# Mutating a nanobody against a CENP-V/GFA domain protein

The target was a CENP-V/GFA domain-containing protein from Gammaproteobacteria; the sequence used may be only one domain of it. Proteins of this family typically hold zinc through conserved cysteines.

Target sequence: MQTTTGTSPGGNCLCGSCLCGAVTVEIQLPQPASAYAPRRCDCDFCTSRNLQYLSDAKGQLQIHSSRPLQRLRQGSAQAEFLACSQCQTIVAVCYREAEICVGAVNASLLKPGSPFAEAVTVQPRLLAADTKTERWKQLWTPLVVEEGE

The binder was a nanobody, a single antibody domain that reaches its target mostly through three loops, CDR1, CDR2 and CDR3. Both chains are numbered sequentially from their first residue, not by an antibody scheme.

Starting nanobody: QVQLVESGGGLVQAGGSLRLSCAASRRPSDYAAMAWFRQAPGKEREFVAKIRAFRGRTTYGDSVKGRFTISRDNAEYLVYLQMDSLKPEDTAVYYCAARSRSNTSYSNDGMNYWGQGTQVTVSS

Predicted structure:
């Protein structure tokens, strides 16, 4: 089925999971996969794990885990990496502030119908802390996490 | 400060319909979920309906499935409960509730914010 350029808001839904399947992710995007270039952070943590992040502020992101997630912090510790407690796969990075919860999903876990655009390298750790959190609130995807106890 | 204010309650005959509204201080989709609960005199609070932020998915209590519909209007900061085919057993105080996005429970009962309630009375 050929996708048209007139995709409505929330028209594309991509799914994925951690390596062992205990954590699932769904992201609803306003544009097809080819419109998105995943972002790579060049820090050692992200490069050693080949992490690529995808987000759209007009999308929706859901993470569901049957078990409690592990949460890891790096750099300035303002954001958390969400990992499967069983297989250690990093599924997303998230930021929470009061009623705001936004995230960027690990794009390598998603199964798009067409390829993403070529990934780009970014260096967010070079930004001031206030600037980073404001960028995240504007650029990352509204996120709901549901996890077991 | 989160504020949830219910309206639309009243007296209605069995078989009738009523629509409740809940005015929120933020867009309903800014919460992880919004929900309706009810409490009849001498009974525990009962889950009625929930609408989640993600894709607007809805969940209903068994006693109201097929008769009640939860919906939302993000632009007007409203959540509705359309109640059709009302029975005397639906008589209760109805509460609007919301779950914070920082609350990761997926239980229907895991709500952080509650309204003051609106009375619905269904006469036979």
């Amino acid at each position: 089925m050929q996708t048209t350029t007139g995709t409505s808001p929330g028209g594309n839904c991509l799914c994925g999971s951690c390596l062992c399947g205990a954590v699932t992710v769904e992201i609803q995007l306003p544009q097809p996969a080819s419109a998105y270039a995943p972002r790579r952070c060049d820090c050692d943590f992200c490069t050693s794990r080949n992490l690529q992040y995808l987000s759209d502020a007009k999308g929706q992101l859901q993470i569901h885990s049957s078990r409690p997630l592990q949460r890891l912090r790096q750099g300035s510790a303002q954001a958390e990496f969400l990992a499967c407690s069983q297989c250690q796969t990093i599924v997303a990075v998230c930021y929470r502030e009061a009623e705001i919860c936004v995230g960027a999903v690990n794009a390598s876990l998603l199964k798009p119908g067409s390829p993403f655009a070529e990934a780009v390298t970014v260096q967010p750790r070079l930004l001031a802390a206030d600037t980073k959190t404001e960028r995240w609130k504007q650029l990352w995807t509204p996120l709901v996490v549901e996890e077991g106890e | 400060q989160v504020q949830l204010v219910e309206s639309g309650g009243g007296l209605v005959q069995a078989g009738g319909s009523l629509r409740l509204s809940c005015a929120a201080s933020r867009r309903p989709s800014d919460y992880a979920a919004m929900a309706w609960f009810r409490q009849a005199p001498g009974k525990e609070r009962e889950f009625v309906a929930k609408i989640r932020a993600f894709r607007g998915r809805t969940t209903y209590g068994d006693s109201v499935k097929g008769r009640f519909t939860i919906s939302r209007d993000n632009a007007e900061y409203l959540v509705y409960l359309q109640m059709d085919s009302l029975k005397p057993e639906d008589t209760a105080v109805y509460y609007c509730a919301a779950r914070s996005r920082s609350n990761t429970s997926y239980s229907n009962d895991g709500m952080n914010y509650w309204g003051q309630g609106t009375q619905v009375t269904v006469s036979s």

Nothing here was tested at the bench: the structures and the outcomes are all model predictions.

The site on the target is mostly strand, with a few loop residues. It is rich in acid: target Glu26, Glu99, Glu146 and Glu147 all lie there, beside nonpolar Leu61, Val144 and Val145. The starting nanobody met it with several arginines. In CDR2, binder Arg52 formed a salt bridge with Glu146, Arg55 and Arg57 formed salt bridges with Glu26, and Phe54 lay against Glu26, Gln60, Leu61 and Gln62. In CDR3, binder Arg99 also paired with Glu146.

Each mutant was built from the reference, the best design at that point. A mutant predicted to be better became the next reference; otherwise the reference stayed.

## p.Ser100Arg

This change replaced a small polar CDR3 residue with a long, charged one. The mutant was much less likely to bind, by the model, and the reference stayed. Binder Ser100 had hydrogen-bonded to target Glu99. With Arg100 the model gave no trustworthy placement, so no new contacts can be read. Arginine's charge should suit a glutamate, so its bulk is the likelier problem, though that is an inference.

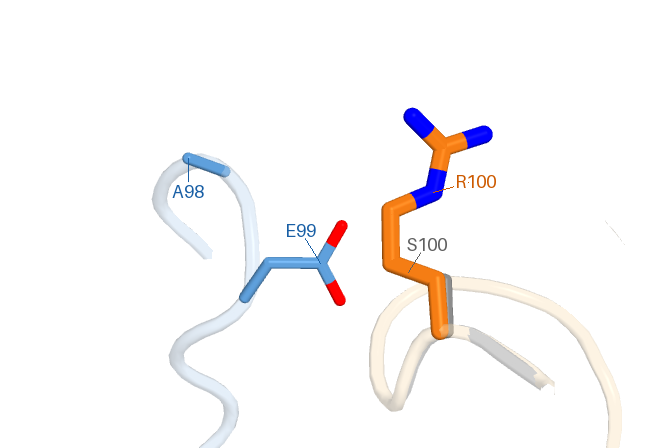
Close-up of p.Ser100Arg laid onto the earlier design's pose, with target Ala98 and Glu99; the old side chain is gray, the new one orange and the target's residues blue. The close-ups each come from a single predicted structure, whose polar contacts are dashed; only those that persist from model to model count as bonds in the text.

## p.Tyr106Asn

Here a large aromatic residue in CDR3 gave way to a small polar one. The mutant came out ahead in the prediction and became the reference. Binder Tyr106 had rested on target His64; Asn106 instead lay against Glu146. A compact polar side chain may simply sit more easily beside an acidic residue.

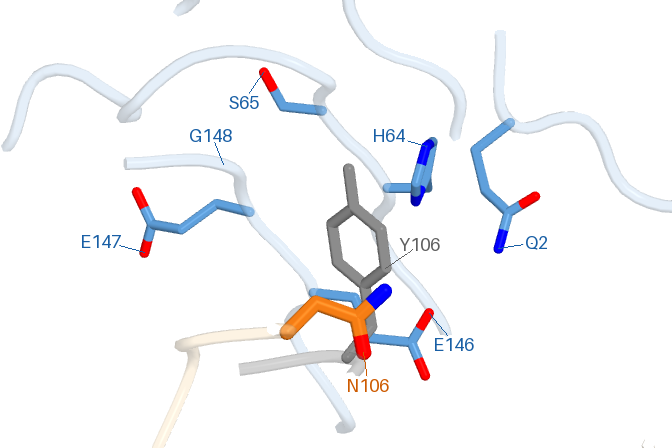
Close-up of p.Tyr106Asn with target Gln2, His64, Ser65, Glu146, Glu147 and Gly148.

## p.Arg52Ser

This CDR2 change exchanged a long positive side chain for a short neutral one. It was expected to reduce affinity greatly, and Arg52 was kept. Binder Arg52 had formed a salt bridge with target Glu146, which serine cannot do. The model did not settle on a reliable pose for the mutant; the lost charge pair may have contributed.

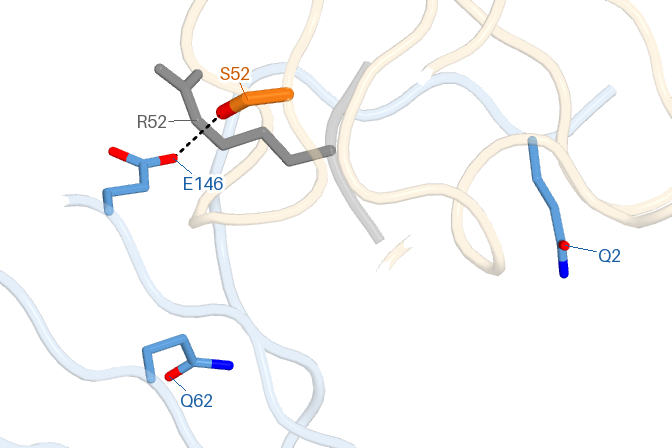
Close-up of p.Arg52Ser with target Gln2, Gln62 and Glu146.

## p.Arg99Asp

At the start of CDR3, a positive side chain was replaced by a negative one. The mutant was predicted to bind far more weakly, and the reference did not change. Binder Arg99 had paired with target Glu146. An aspartate there would put like charges near each other, a probable reason that the predicted complex lost its definition.

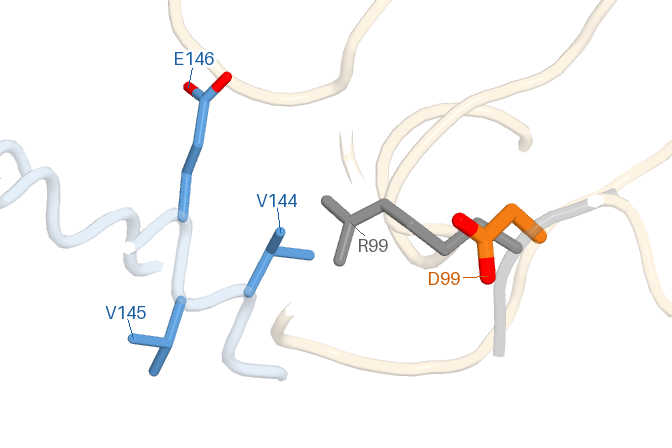
Close-up of p.Arg99Asp with target Val144, Val145 and Glu146.

## p.Thr104Trp

This change put the largest aromatic side chain in place of a small polar one in CDR3. The mutant was predicted to bind more tightly and became the reference. Binder Thr104 had touched target Val145 and Glu147, with both a backbone pairing and a hydrogen bond to Glu147. Trp104 kept the backbone pairing and spread over Arg71, Leu82, Cys94, Arg96, Cys101, Val145 and Glu147. The wider contact probably outweighed the lost hydrogen bond in this background.

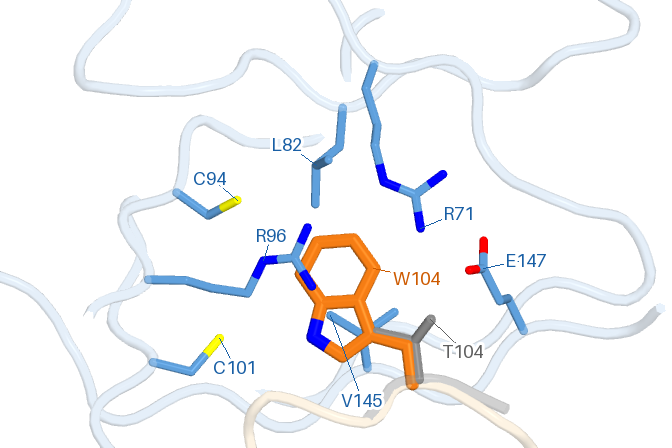
Close-up of p.Thr104Trp with target Arg71, Leu82, Cys94, Arg96, Cys101, Val145 and Glu147.

## p.Arg57Tyr

In CDR2, a charged residue became a neutral aromatic one. By the model, this mutant was much less likely to bind, so Arg57 remained. Binder Arg57 had formed a salt bridge with target Glu26. Tyrosine can offer a ring and a hydroxyl but no positive charge, which may be why the model lost confidence in the complex.

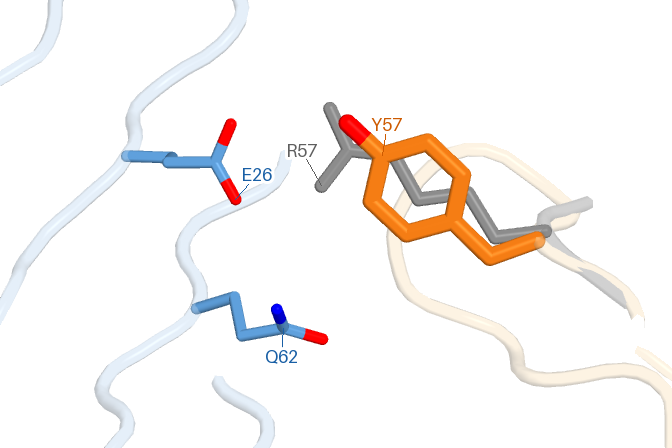
Close-up of p.Arg57Tyr laid onto the earlier design's pose, with target Glu26 and Gln62.

## p.Arg52Ser, in the Trp104 background

The earlier CDR2 change was tried again, now with Asn106 and Trp104 in the binder. It fell far behind in the prediction, and the reference kept Arg52. Once more the salt bridge from binder Arg52 to target Glu146 was removed, and once more no dependable pose emerged. The loss of charge remains a plausible cause, and Trp104 did not make up for it.

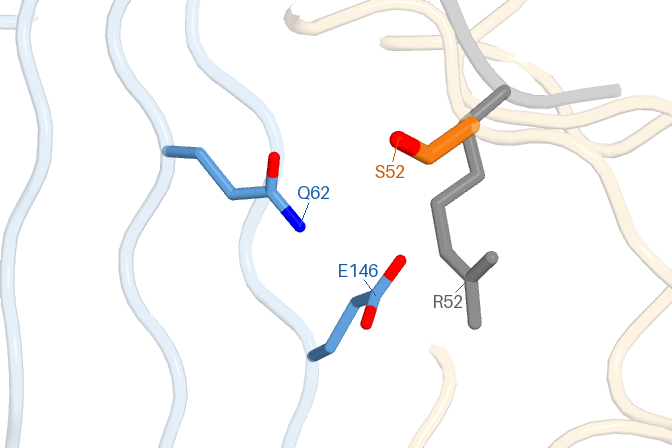
Close-up of p.Arg52Ser with target Gln62 and Glu146.

## p.Trp104Val

This change swapped the CDR3 tryptophan for a small, branched nonpolar residue. The mutant came out behind in the prediction, by a plain margin, and was not carried forward. Val104 still touched target Arg71, Val145 and Glu147, but contact with Leu82, Cys94, Arg96 and Cys101 was gone, as was the backbone pairing with Glu147. Binder Arg99 gained a hydrogen bond to the backbone of Val145. The smaller surface probably cost more than that gave.

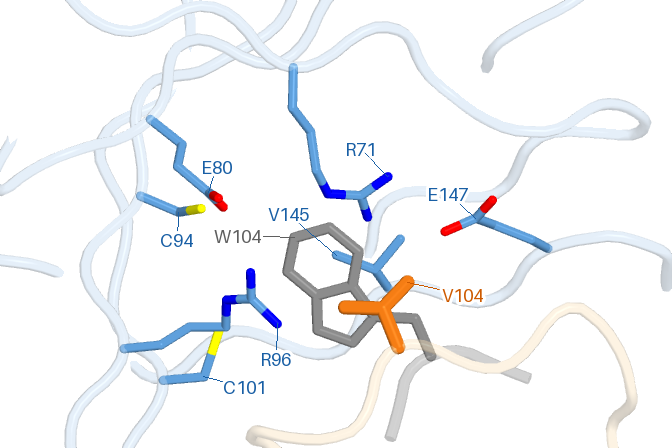
Close-up of p.Trp104Val with target Arg71, Glu80, Cys94, Arg96, Cys101, Val145 and Glu147.

## p.Arg55Glu

In CDR2, a positive side chain was reversed to a negative one. The expected effect was a large drop in affinity, and Arg55 stayed. In the reference, binder Arg55 lay against target Cys13, and its backbone hydrogen-bonded to Gln60. The mutant's pose was too uncertain to interpret. Target Glu26 is close by, so repulsion between like charges is a reasonable suspicion.

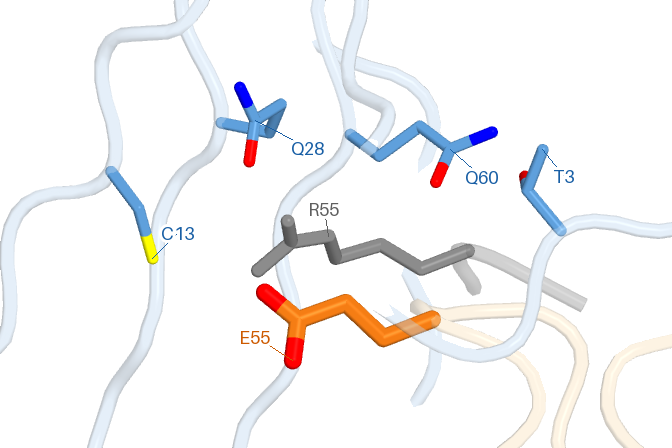
Close-up of p.Arg55Glu with target Thr3, Cys13, Gln28 and Gln60.

## p.Arg55Gly + p.Ser102His + p.Ser105Asp

Three changes were made together, one in CDR2 and two in CDR3. The mutant was predicted to bind far more weakly, and none was kept. Binder Arg55 had its contacts with target Cys13 and Gln60. Ser102 hydrogen-bonded through its backbone to Arg96 and through its side chain to the backbone of Ala98, while Ser105 only grazed Glu147. No reliable pose was obtained. Glycine removes a whole side chain and aspartate adds negative charge near an acid, but the trial cannot say which change did the harm.

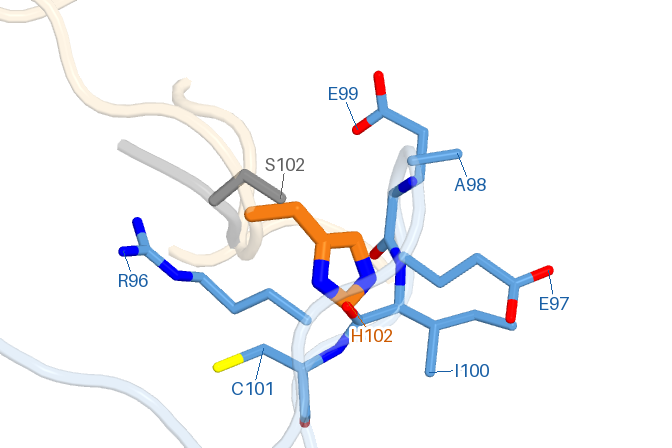
Close-up of p.Ser102His laid onto the earlier design's pose, with target Arg96, Glu97, Ala98, Glu99, Ile100 and Cys101.

## p.Phe54Asn

This change replaced an aromatic CDR2 residue with a small polar one. The mutant was much less likely to bind, by the model, and Phe54 was retained. Binder Phe54 had covered target Glu26, Gln60, Leu61 and Gln62. Asparagine has no ring and far less nonpolar surface, a likely reason that the predicted arrangement broke down.

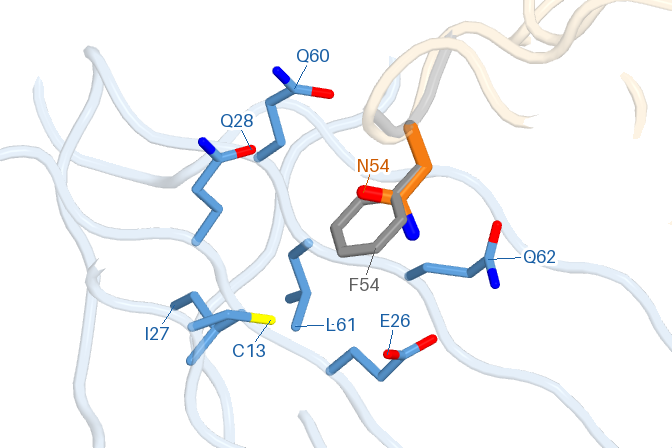
Close-up of p.Phe54Asn laid onto the earlier design's pose, with target Cys13, Glu26, Ile27, Gln28, Gln60, Leu61 and Gln62.

## p.Asn103Met

In CDR3, a polar residue was exchanged for a longer nonpolar one. The mutant fell far behind in the prediction, leaving the reference as it was. Binder Asn103 had made only marginal contact with target Val145, and the model offered no firm pose for Met103. The contacts do not explain so large an effect.

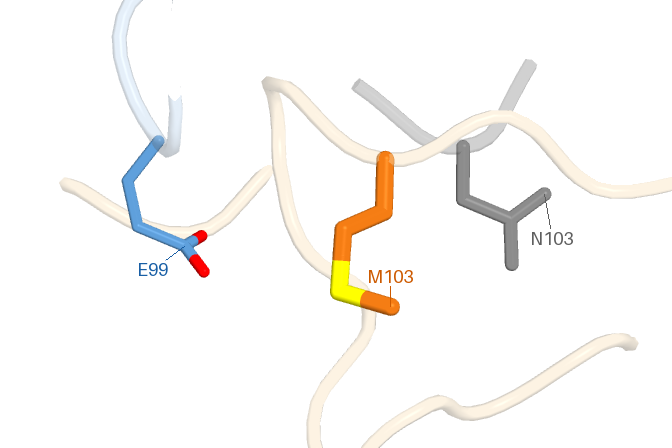
Close-up of p.Asn103Met laid onto the earlier design's pose, with target Glu99.

## p.Trp104Leu

The CDR3 tryptophan was changed again, this time to a flexible nonpolar residue. The mutant was expected to reduce affinity, plainly rather than drastically, and Trp104 stayed. Leu104 kept target Arg71, Arg96 and Val145 but lost Leu82, Cys94, Cys101 and Glu147, including the backbone pairing. Binder Arg99 also gave up its salt bridge with Glu146 while gaining a hydrogen bond to the backbone of Val145. As with valine, less surface than tryptophan is the probable handicap.

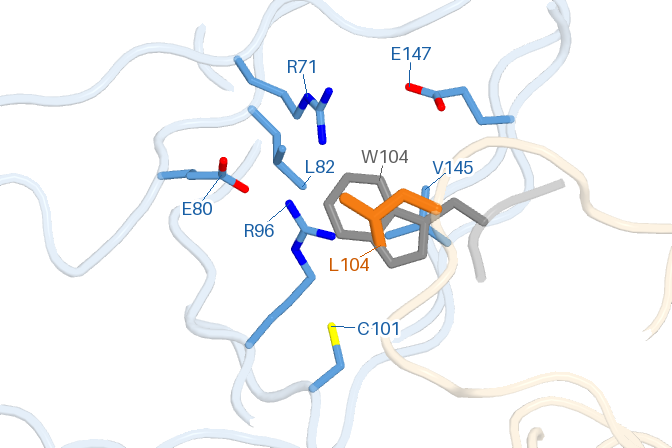
Close-up of p.Trp104Leu with target Arg71, Glu80, Leu82, Arg96, Cys101, Val145 and Glu147.

## p.Arg101Asn

This CDR3 change shortened a side chain and removed its charge. It made the mutant much less likely to bind, by the model, and was dropped. Binder Arg101 had lain against target Cys101 and hydrogen-bonded to the backbone of Leu143. Asparagine can hydrogen-bond too, but it is shorter and may not reach. The model gave no settled pose to check this.

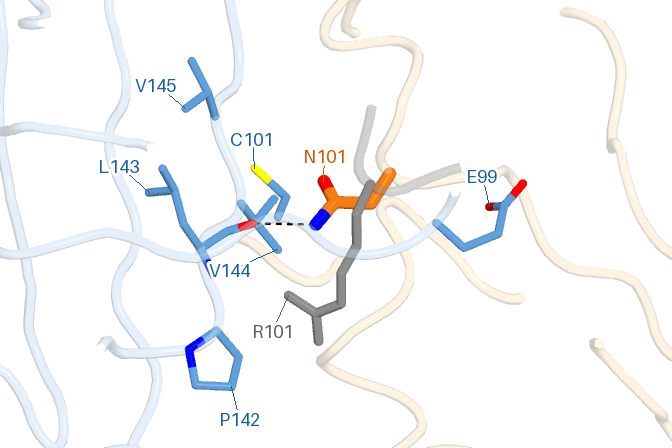
Close-up of p.Arg101Asn with target Glu99, Cys101, Pro142, Leu143, Val144 and Val145.

## p.Arg52Ser + p.Ser102Ala + p.Trp104Thr

This mutant combined a CDR2 change with two in CDR3, one of which restored the starting Thr104. It was predicted to bind more tightly, and all three changes entered the reference. Ser52 lost the salt bridge with target Glu146 and merely brushed Gln62 and Val144. Ala102 kept its backbone hydrogen bond to Arg96 but not the side-chain bond to Ala98. Thr104 recovered its hydrogen bond to Glu147 and kept the backbone pairing, over a smaller surface than tryptophan's. Binder Arg55 gained a hydrogen bond to Gln28. The listed gains do not clearly outweigh the losses, and the benefit cannot be assigned to any one change.

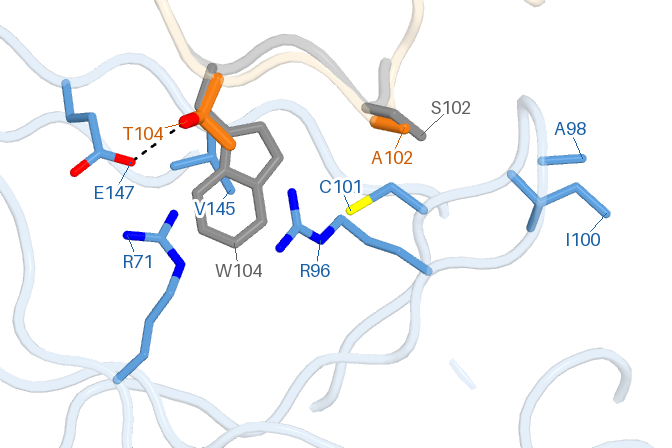
Close-up of p.Trp104Thr and p.Ser102Ala with target Arg71, Arg96, Ala98, Ile100, Cys101, Val145 and Glu147.

## p.Gly110Ala

This change added a single methyl group late in CDR3. The mutant came out ahead in the prediction and became the reference. Neither Gly110 nor Ala110 held a steady contact with the target, so the interface does not explain the gain. Alanine is generally less flexible than glycine, and a steadier loop is one possibility.

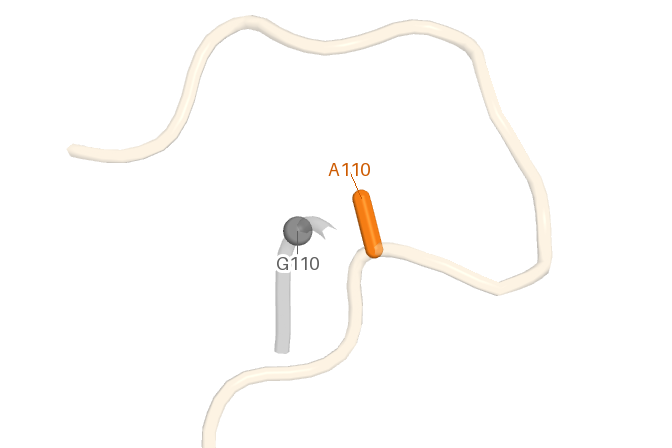
Close-up of p.Gly110Ala, with no target residue close enough to be drawn.

## p.Phe54Leu

The CDR2 phenylalanine was changed to a nonpolar residue without a ring. A large loss of affinity was expected, and Phe54 was kept. Leu54 still met target Glu26, Gln60 and Gln62 but no longer Leu61. Elsewhere, binder Arg26 left Glu99 and Arg55 lost its contacts with Gln28, while Arg101 gained Gln60 and Val144. Since leucine is also nonpolar, the aromatic ring itself seems to matter here.

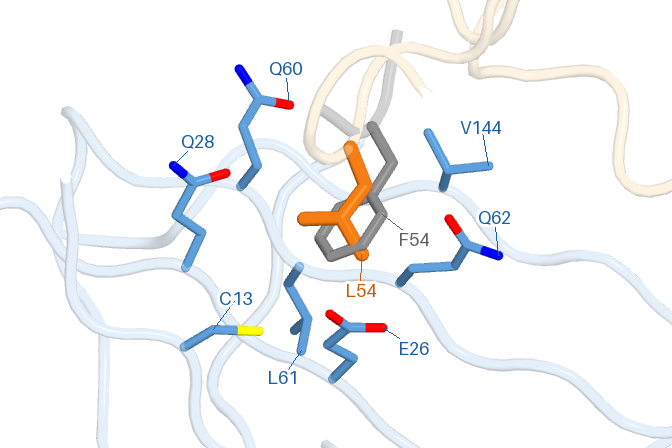
Close-up of p.Phe54Leu with target Cys13, Glu26, Gln28, Gln60, Leu61, Gln62 and Val144.

## p.Arg26Leu + p.Asp30Glu + p.Arg55Gln

Two CDR1 changes were joined to one in CDR2, removing two positive charges. The mutant was predicted to bind far more weakly, and the reference was unchanged. Binder Arg26 had lain on target Glu99; Leu26 held nothing steadily. Residue 30 made only slight contact before and after. Arg55 had met Ser8, Cys13, Gln28 and Gln60, whereas Gln55 just skimmed Glu26 and Gln62. The whole pose shifted, and Phe54 left Glu26, Gln60 and Leu61 for His64. Losing two arginines from an acidic site may have hurt, but the changes cannot be separated.

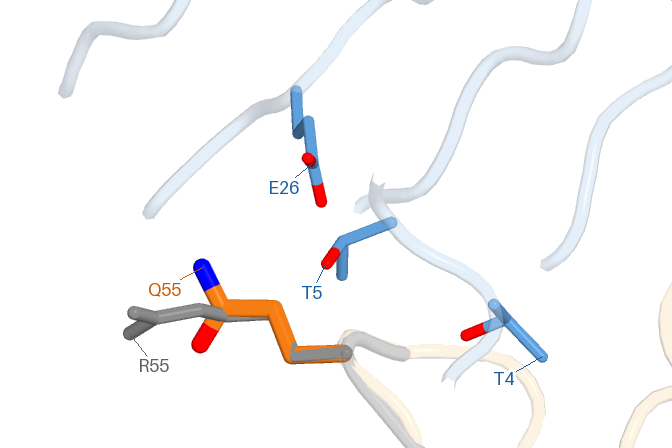
Close-up of p.Arg55Gln, with the old binder laid onto the new pose and target Thr4, Thr5 and Glu26.

## The final design

The overall best was the reference carrying p.Arg52Ser + p.Ser102Ala + p.Tyr106Asn + p.Gly110Ala relative to the start, with Thr104 as it began. It was much more likely to bind than the starting nanobody, by the model.

Final nanobody: QVQLVESGGGLVQAGGSLRLSCAASRRPSDYAAMAWFRQAPGKEREFVAKISAFRGRTTYGDSVKGRFTISRDNAEYLVYLQMDSLKPEDTAVYYCAARSRANTSNSNDAMNYWGQGTQVTVSS

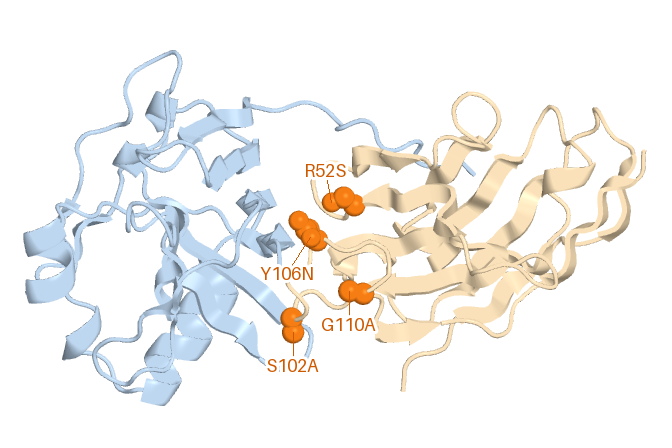
The whole final complex, with the target pale blue, the binder pale orange and the side chains that differ from the start as orange spheres.

## What this target wants from a binder

The predictions favor positive charge placed against the target's acids. In the final model, binder Arg57 pairs with target Glu26, while Lys50 and Arg99 pair with Glu146. Neutral Tyr57 and acidic Asp99 both fell far behind. Arg55 is best kept as well: glutamate failed alone, while glycine and glutamine failed only in combinations, so the evidence on those two is weaker.

Position 54 wants an aromatic side chain over Glu26, Gln60, Leu61 and Gln62, since neither asparagine nor leucine could replace phenylalanine. Position 100 favors a small polar residue near Glu99, and position 101 an arginine that reaches the backbone of Leu143. Asparagine at 106 suits the Glu146 and Glu147 edge better than tyrosine did.

Some lessons depend on context. At position 104, tryptophan beat threonine in one background and also beat valine and leucine, yet threonine returned in a successful combination. Arg52Ser failed twice alone but was carried forward in that same combination, so Arg52 is not indispensable. Gly110Ala helped and Asn103Met hurt without contacts that explain either.

The predictions therefore advise against adding acid beside Glu26 or Glu146, trimming Phe54, or judging a change at 52 or 104 apart from its surroundings.